Client: The target is a 3D domain-containing protein from Brevibacillus: MIVAFSVAVSVPLAETYEVTAYTAGPESTGKTPGHPAYGVTASGARVREGTTAACPPELPFGTRIHIAGVGERTCLDRGGRIKGRKLDVYIADRSEALRFGRKQALVSVKLP

The starting nanobody is: QVQLVETGGGLVQPGGSLRLSCAASGFTFSKRDAGWARQVPGKGLEWVSYILPTGIAPYQDSVKGRFTISRDNAKSTVYLQMNSLKPEDTAVYYCATNKEGGSRPYGPYSWGQGTQVTVSS

Folding the sequences together gives this model.
């Protein structure tokens, strides 16, 4: 008698997002360092390089995401055009944010 | 069609208080950032306080502890309570709003016409 084992592997679905970058500066936010909300995200946390992303409303604050070619980020912010399958990654350096550009990337999402 | 109307300015003695109001119309106020900036004579425009749709309200250091920004989404109104006023607070105060909250608003600010606050003996 042959005993067959079937292991169901649950793989988190990855979806393609349009991914851009933003800085805290006026070129992205319309705010200069003298602005009282400079660097303040929609969640109330301050922007943190390597951590902060602006995510669509369907992704609650605190959601951890993995962006292929970029790394892990946490949804802590919102943006006027960050809806649907769009993400915006915080990058402190303006030149680096410009070089990041606009790209399509696979994103794995882990709800809190 | 966005319209912001400031009221509540006037002449007040040092140490006094004023409450500014800004009535908003022509848009969905509850989803927008709002703030107050002021034009001090002989100086440029400076932001005083800002308030997100969530109620998070950062302040310029020079007004912390004296000024309180608040919003009433049901009345589409943002307020600035100004206590312990100093002559240095003399300025035209402008209400402002921007599309959708967060660190990355889209588009330019919309501005009211301003209200004069004068702090003098």
């Amino acid at each position: 008698m042959i005993v067959a084992f079937s292991v169901a592997v649950s793989v988190p679905l990855a979806e393609t997002y349009e991914v851009t970058a933003y800085t805290a500066g006026p070129e992205s936010t319309g705010k200069t360092p003298g602005h009282p909300a400079y660097g303040v995200t929609a969640s109330g946390a301050r922007v943190r390089e390597g951590t902060t992303a602006a995510c669509p409303p369907e992704l609650p604050f605190g959601t951890r995401i993995h962006i292929a070619g970029v790394g892990e980020r946490t949804c802590l912010d919102r943006g006027g055009r960050i809806k649907g399958r769009k993400l915006d990654v915080y990058i402190a350096d303006r030149s680096e944010a410009l070089r990041f550009g606009r790209k399509q990337a696979l994103v794995s999402v882990k709800l809190p | 069609q966005v319209q912001l109307v400031e009221t509540g300015g006037g002449l007040v003695q040092p140490g006094g208080s004023l409450r500014l109001s800004c009535a908003a119309s022509g848009f969905t106020f509850s989803k927008r950032d709002a703030g107050w900036a002021r034009q001090v004579p002989g100086k440029g425009l400076e932001w005083v306080s800002y308030i997100l749709p969530t109620g998070i309200a950062p302040y310029q250091d020079s007004v912390k502890g004296r000024f309180t920004i608040s919003r009433d989404n049901a009345k589409s109104t943002v307020y600035l309570q100004m206590n312990s006023l100093k002559p240095e607070d003399t300025a035209v105060y402008y209400c402002a709003t921007n599309k959708e909250g967060g660190s990355r608003p889209y588009g330019p600010y919309s501005w009211g016409q301003g209200t004069q606050v004068t702090v003098s003996s």

What does the site look like?

Consultant: It is mostly loops. With each chain numbered sequentially, the binder's Trp47 and CDR2 meet target residues between Lys31 and Gly44, while CDR3 reaches Tyr22, Thr29, Lys31, His35, Asp88 and the loop from Asp77 to Arg81. All structures here are computed, and every binding verdict is a prediction from a modelled interface, not a measurement.

Client: The binder's Ser103 hydrogen-bonds to the target's Asp77 and, through its backbone, to Lys31. What does S103E do?

Consultant: The modelled interface deteriorates, and no reliable pose emerges. Glutamate probably brings unwelcome negative charge close to Asp77.

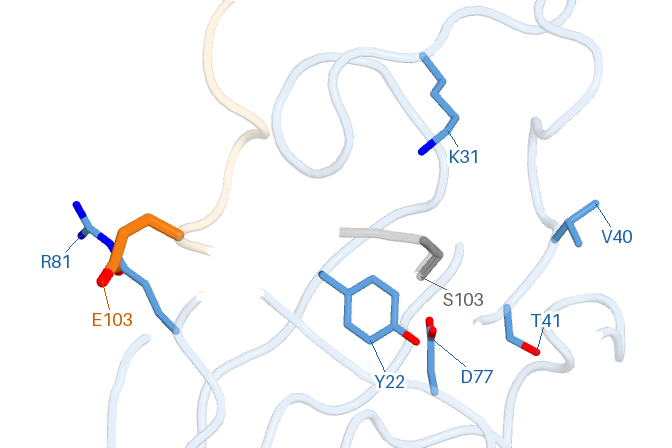
S103E is overlaid on the earlier pose near target Lys31 and Asp77, with the old side chain gray, the new one orange and target residues blue. Here and below, any dashes link polar atoms that lie close in one sampled model; the text goes by what most predictions agree on, which may be fewer bonds.

Client: What about R104T with Y109S? Arg104 rests on the target's Tyr22 and forms a salt bridge with Asp88, while Tyr109 hydrogen-bonds to His35.

Consultant: The pair is computed to be strongly unfavorable, with an uncertain pose. Threonine cannot form the salt bridge and serine has much less reach, but their effects cannot be separated.

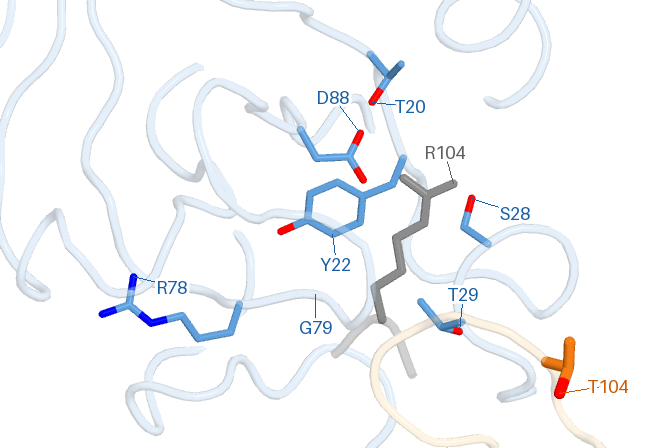
R104T is overlaid on the earlier pose near target Tyr22 and Asp88.

Client: And G102L with S103K? Gly102 grazes the target's Asp77 and Arg78, and Ser103 bonds to Asp77 and Lys31.

Consultant: This mutant comes out behind in the prediction, without a dependable placement. Lysine might seem to suit Asp77, but two larger side chains may crowd the loop.

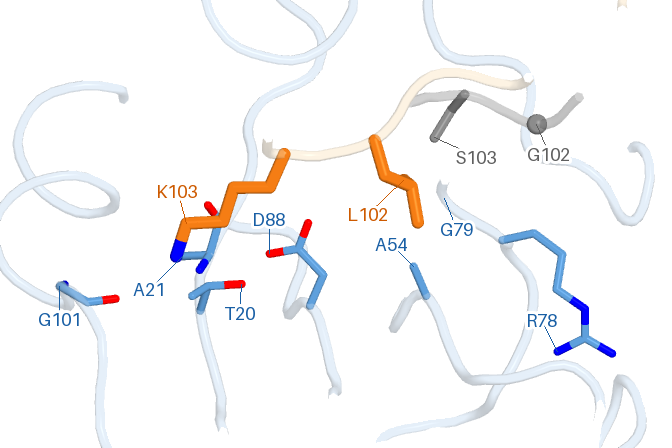
G102L and S103K are overlaid on the earlier pose near target Arg78 and Asp88.

Client: Tyr106 lies against the target's Arg81. How does Y106N fare?

Consultant: The predicted effect is neutral, so the starting design remains the current lead. Asn106 contacts the target's Gly80 instead, and Arg104 picks up Gly79, suggesting that the ring is dispensable.

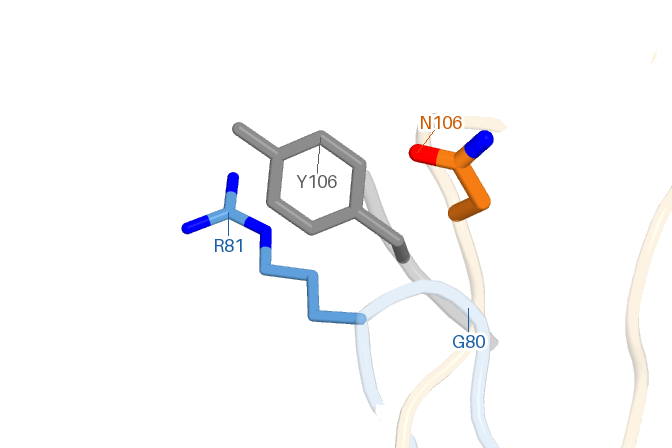
Y106N is shown beside target Gly80 and Arg81.

Client: What if Y109W alone replaces the tyrosine bonded to the target's His35?

Consultant: It is predicted to destabilize the complex. The pose is doubtful, so I can only suggest that the larger ring is hard to accommodate.

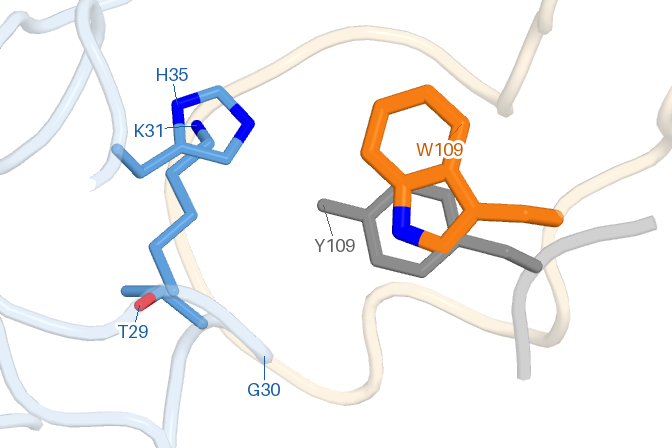
Y109W is shown near target Lys31 and His35.

Client: R104Y puts a ring where arginine meets the target's Tyr22 and Asp88. What happens?

Consultant: The predicted effect is negative, and the placement is unresolved. Tyrosine offers a packing surface but no positive charge, which the site near Asp88 probably favors.

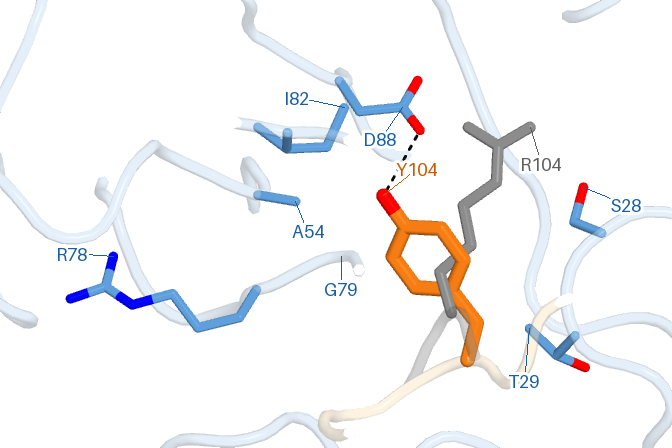
R104Y is shown near target Arg78 and Asp88.

Client: Suppose I56P accompanies R104T. Ile56 sits against the target's Gly44, and Arg104 against Tyr22 and Asp88.

Consultant: The modelled interface deteriorates, with no trustworthy pose. That fits a need for arginine, although proline could also distort CDR2.

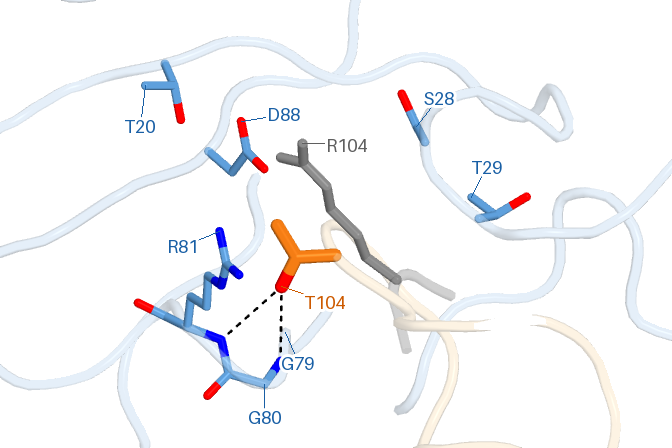
R104T is shown near target Gly79 and Asp88.

Client: The binder's Pro58 nestles against the target's Pro36 and Ala37. What about P58D?

Consultant: It comes out far behind in the prediction and cannot be placed with confidence. Burying a carboxylate against this nonpolar patch would likely be costly.

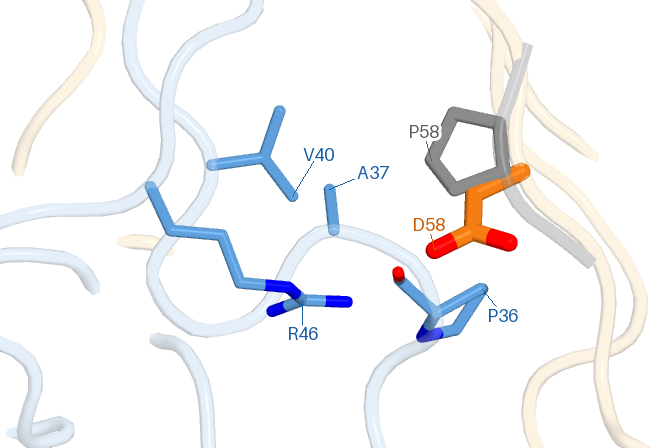
P58D is overlaid on the earlier pose near target Pro36, Ala37 and Val40.

Client: And P58L, against the same two residues?

Consultant: The modelled interface improves, making this the current lead. Leu58 keeps both contacts and also reaches the target's Val40, apparently covering more of the hydrophobic patch.

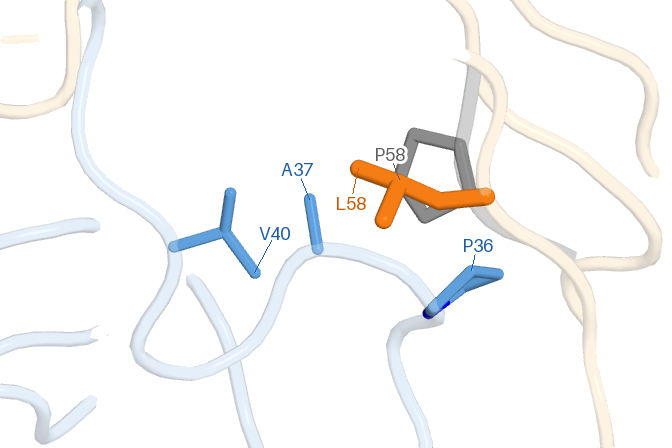
P58L is shown beside target Pro36, Ala37 and Val40.

Client: With Leu58 touching all three, what does L58V do?

Consultant: The change is computed to be unfavorable, so leucine stays. The pose is uncertain, but valine may be too short to span the patch.

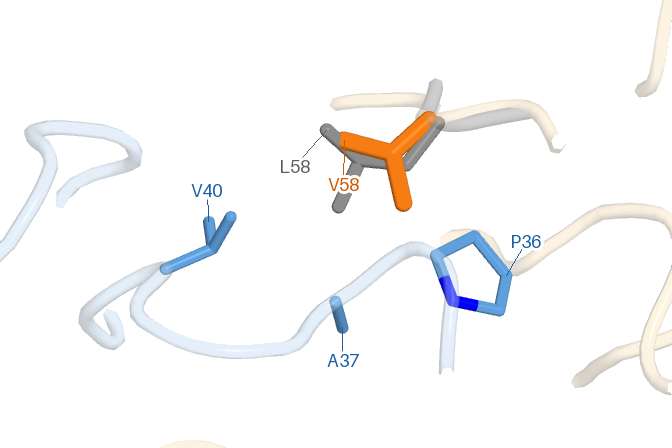
L58V is shown near target Pro36, Ala37 and Val40.

Client: In the current lead, Ser103 hydrogen-bonds to the target's Asp77 and pairs backbones with Arg78. How about S103H?

Consultant: The prediction is essentially level, and serine stays. Histidine keeps the backbone pairing, adds hydrogen bonds to Asp88 and the Arg78 backbone, and packs against Tyr22, Thr29 and Asp88. These gains may merely offset the lost Asp77 bond.

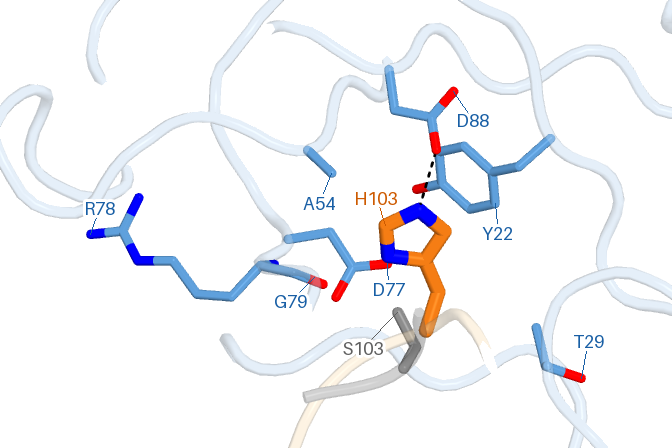
S103H is shown among target Tyr22, Thr29, Arg78 and Asp88.

Client: What does L58Y make of leucine's place on the target's Pro36, Ala37 and Val40?

Consultant: It falls behind the current lead in the prediction. Tyrosine keeps all three contacts and adds a hydrogen bond to the backbone of the target's Gly44, so the contacts do not explain the result. Perhaps the flat ring fits less comfortably.

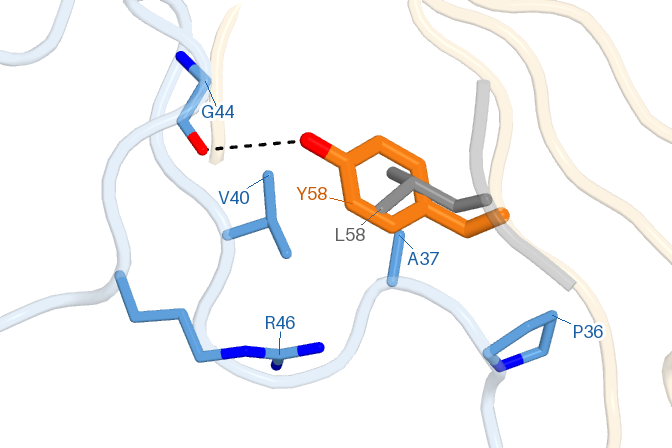
L58Y is shown beside target Pro36, Val40 and Gly44.

Client: Pro105 now only brushes the target's Gly80. What about P105G?

Consultant: The modelled interface is about unchanged, and the change is not kept. Glycine makes no lasting target contact, suggesting that the proline ring contributes little.

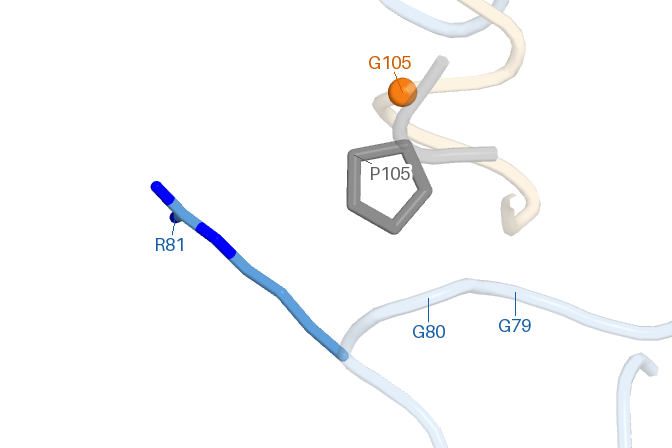
P105G is shown near target Gly79, Gly80 and Arg81.

Client: And P105Q with Y109P? Pro105 skims the target's Gly80, and Tyr109 now has only marginal contact with Lys31 and His35.

Consultant: Together they are predicted to stabilize the complex, and both enter the current lead. Gln105 packs against the target's Thr29 and forms a backbone hydrogen bond with Ser28, while Pro109 has no persistent contact. Glutamine has the backbone NH that proline lacks, and Pro109 may shape the loop, but neither can be credited alone.

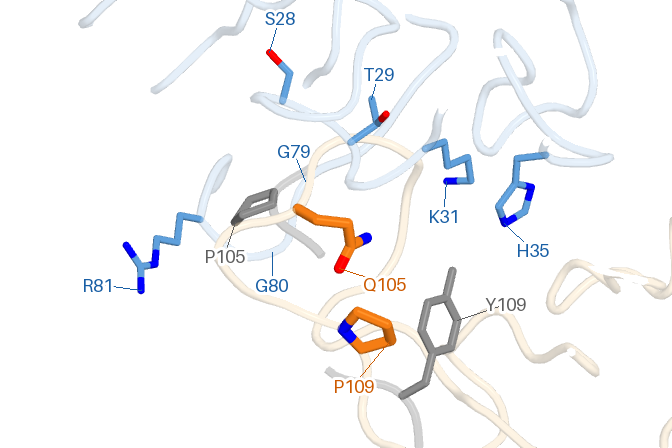
P105Q and Y109P are shown near target Ser28, Thr29, Lys31 and His35.

Client: Ile56 lightly touches the target's Ser43 and Gly44 in this design. What does I56L do?

Consultant: The predicted effect is positive, and the change carries forward. Leu56 settles against Gly44. Branching farther from the backbone probably lets it approach this flat spot more closely.

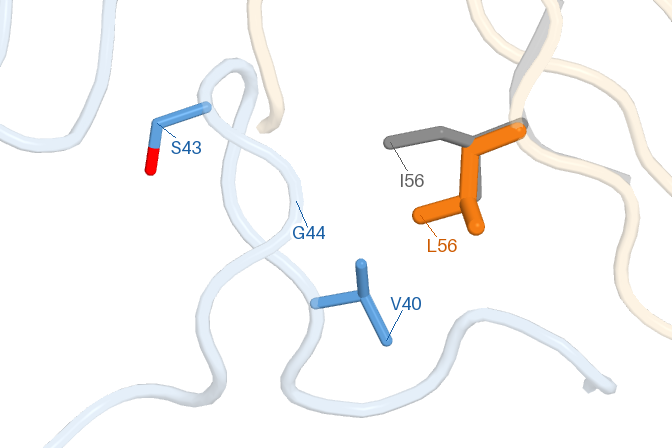
I56L is shown beside target Ser43 and Gly44.

Client: How about L56D with S103L? Leu56 covers the target's Gly44, and Ser103 bonds to Asp77 and Arg78.

Consultant: The modelled interface deteriorates sharply. Asp56 hardly reaches Ser43 and Gly44. Leu103 contacts Thr29, Lys31, Gly39 and Val40, but keeps only its backbone bond to Asp77. Arg104 also trades its bonds to the Ser28 and Arg78 backbones for one to Ala21. Either change could be responsible.

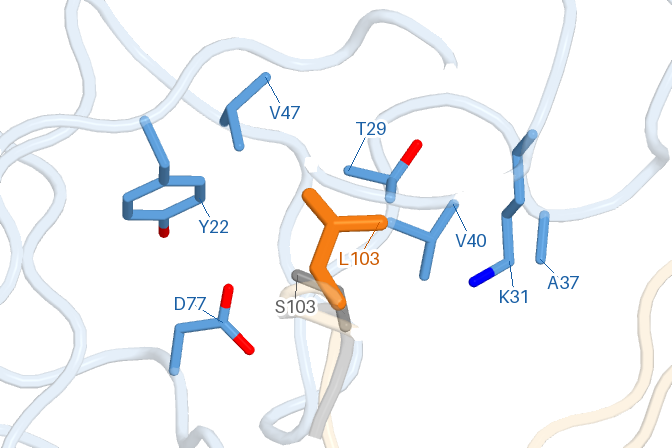
S103L is shown among target Thr29, Lys31, Val40 and Asp77.

Client: What about N98E with G102S? Asn98 makes no regular target contact, and Gly102 grazes Ala42, Asp77 and Arg78.

Consultant: The combination is computed to be strongly unfavorable. Glu98 gains a salt bridge with the target's Lys31, Ser102 bonds to Asp77, and Arg104 packs against Asp88. However, Ser103 loses its backbone bond to Asp77 and Arg104 loses Ser28, so the new bonds may come at the expense of the loop's fit.

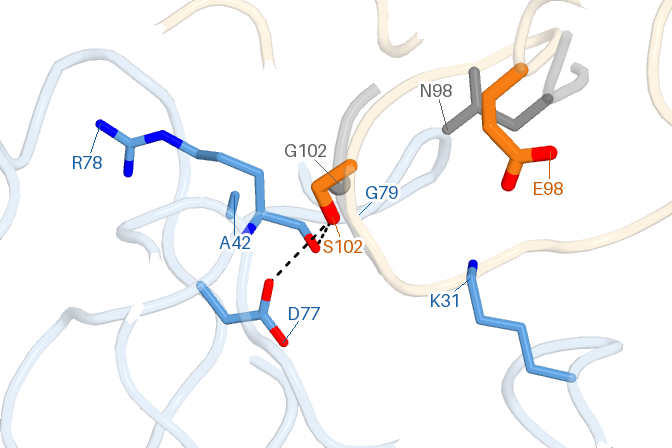
N98E and G102S are shown near target Lys31 and Asp77.

Client: Tyr59 sits at the fringe, just touching the target's Pro36. How does Y59M fare?

Consultant: It is predicted to destabilize the complex greatly. Met59 touches Pro36 just as lightly, but CDR3 shifts. Gly102 bonds to the target's Asp77 and Arg78, Ser103 leaves Asp77 for Tyr22, and Glu100 loses its packing on Gly80. Tyrosine may support the binder's shape, though the local contacts leave this unexplained.

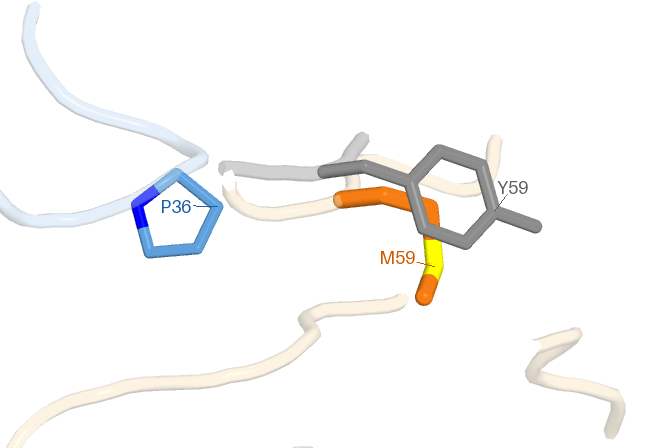
Y59M is shown beside target Pro36.

Client: Leu52 loosely borders the target's Val40, Thr41, Ala42 and Gly44. What does L52F do?

Consultant: It comes out behind in the prediction. Phenylalanine packs against Ala37, Val40, Thr41 and Ala42, and Glu100 swaps its Gly80 packing for a salt bridge with Arg81. Yet Ser103 loses its backbone bond to Asp77, and Arg104 its bond to Ser28. The extra bulk may displace CDR3.

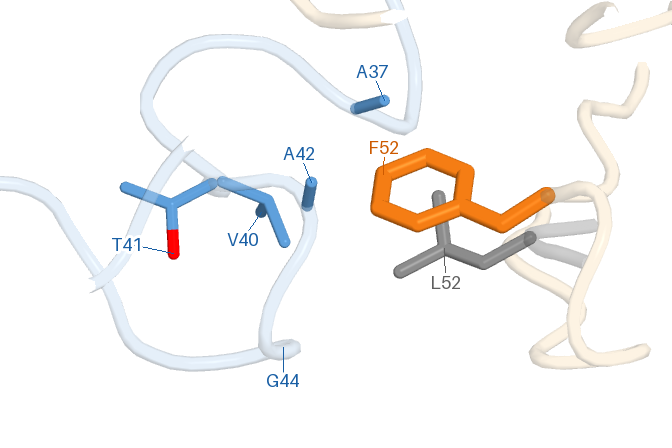
L52F is shown beside target Ala37, Val40, Thr41 and Ala42.

Client: Which design is best overall?

Consultant: The one carrying I56L, P58L, P105Q and Y109P comes out far ahead of the start in the prediction, with a confidently modelled interface: QVQLVETGGGLVQPGGSLRLSCAASGFTFSKRDAGWARQVPGKGLEWVSYILPTGLALYQDSVKGRFTISRDNAKSTVYLQMNSLKPEDTAVYYCATNKEGGSRQYGPPSWGQGTQVTVSS

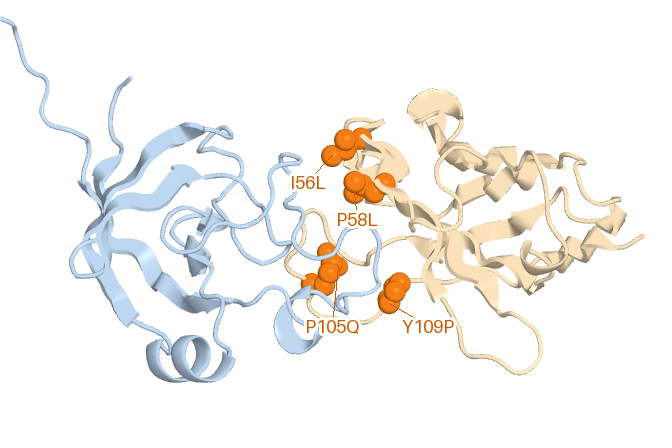
The final complex has the target in pale blue, the binder in pale orange and the changed side chains as orange spheres.

Client: So what does this target want from a binder?

Consultant: The predictions favor well-fitted hydrophobic side chains in CDR2, with Leu58 over the target's Pro36, Ala37 and Val40, and Leu56 against Gly44. Trp47 and Tyr50 pack around the target's His35, though neither is varied here.

In CDR3, they favor Arg104 paired with Asp88 and a hydrogen-bonding residue at 103, either serine facing Asp77 or histidine reaching Asp88. Glu100 holds the target's Gly80, and Gln105, favored together with Pro109, meets Ser28 and Thr29. Position 106 accepts tyrosine or asparagine.

They disfavor acidic residues at 58 and 103, valine or tyrosine in place of Leu58, larger rings at 52 and 109, and replacing Arg104 or Tyr59. Glycine remains the safer choice at 102, although its replacements appear only in pairs. Added contacts seem to offer little when they disturb CDR3's backbone bonds to the target.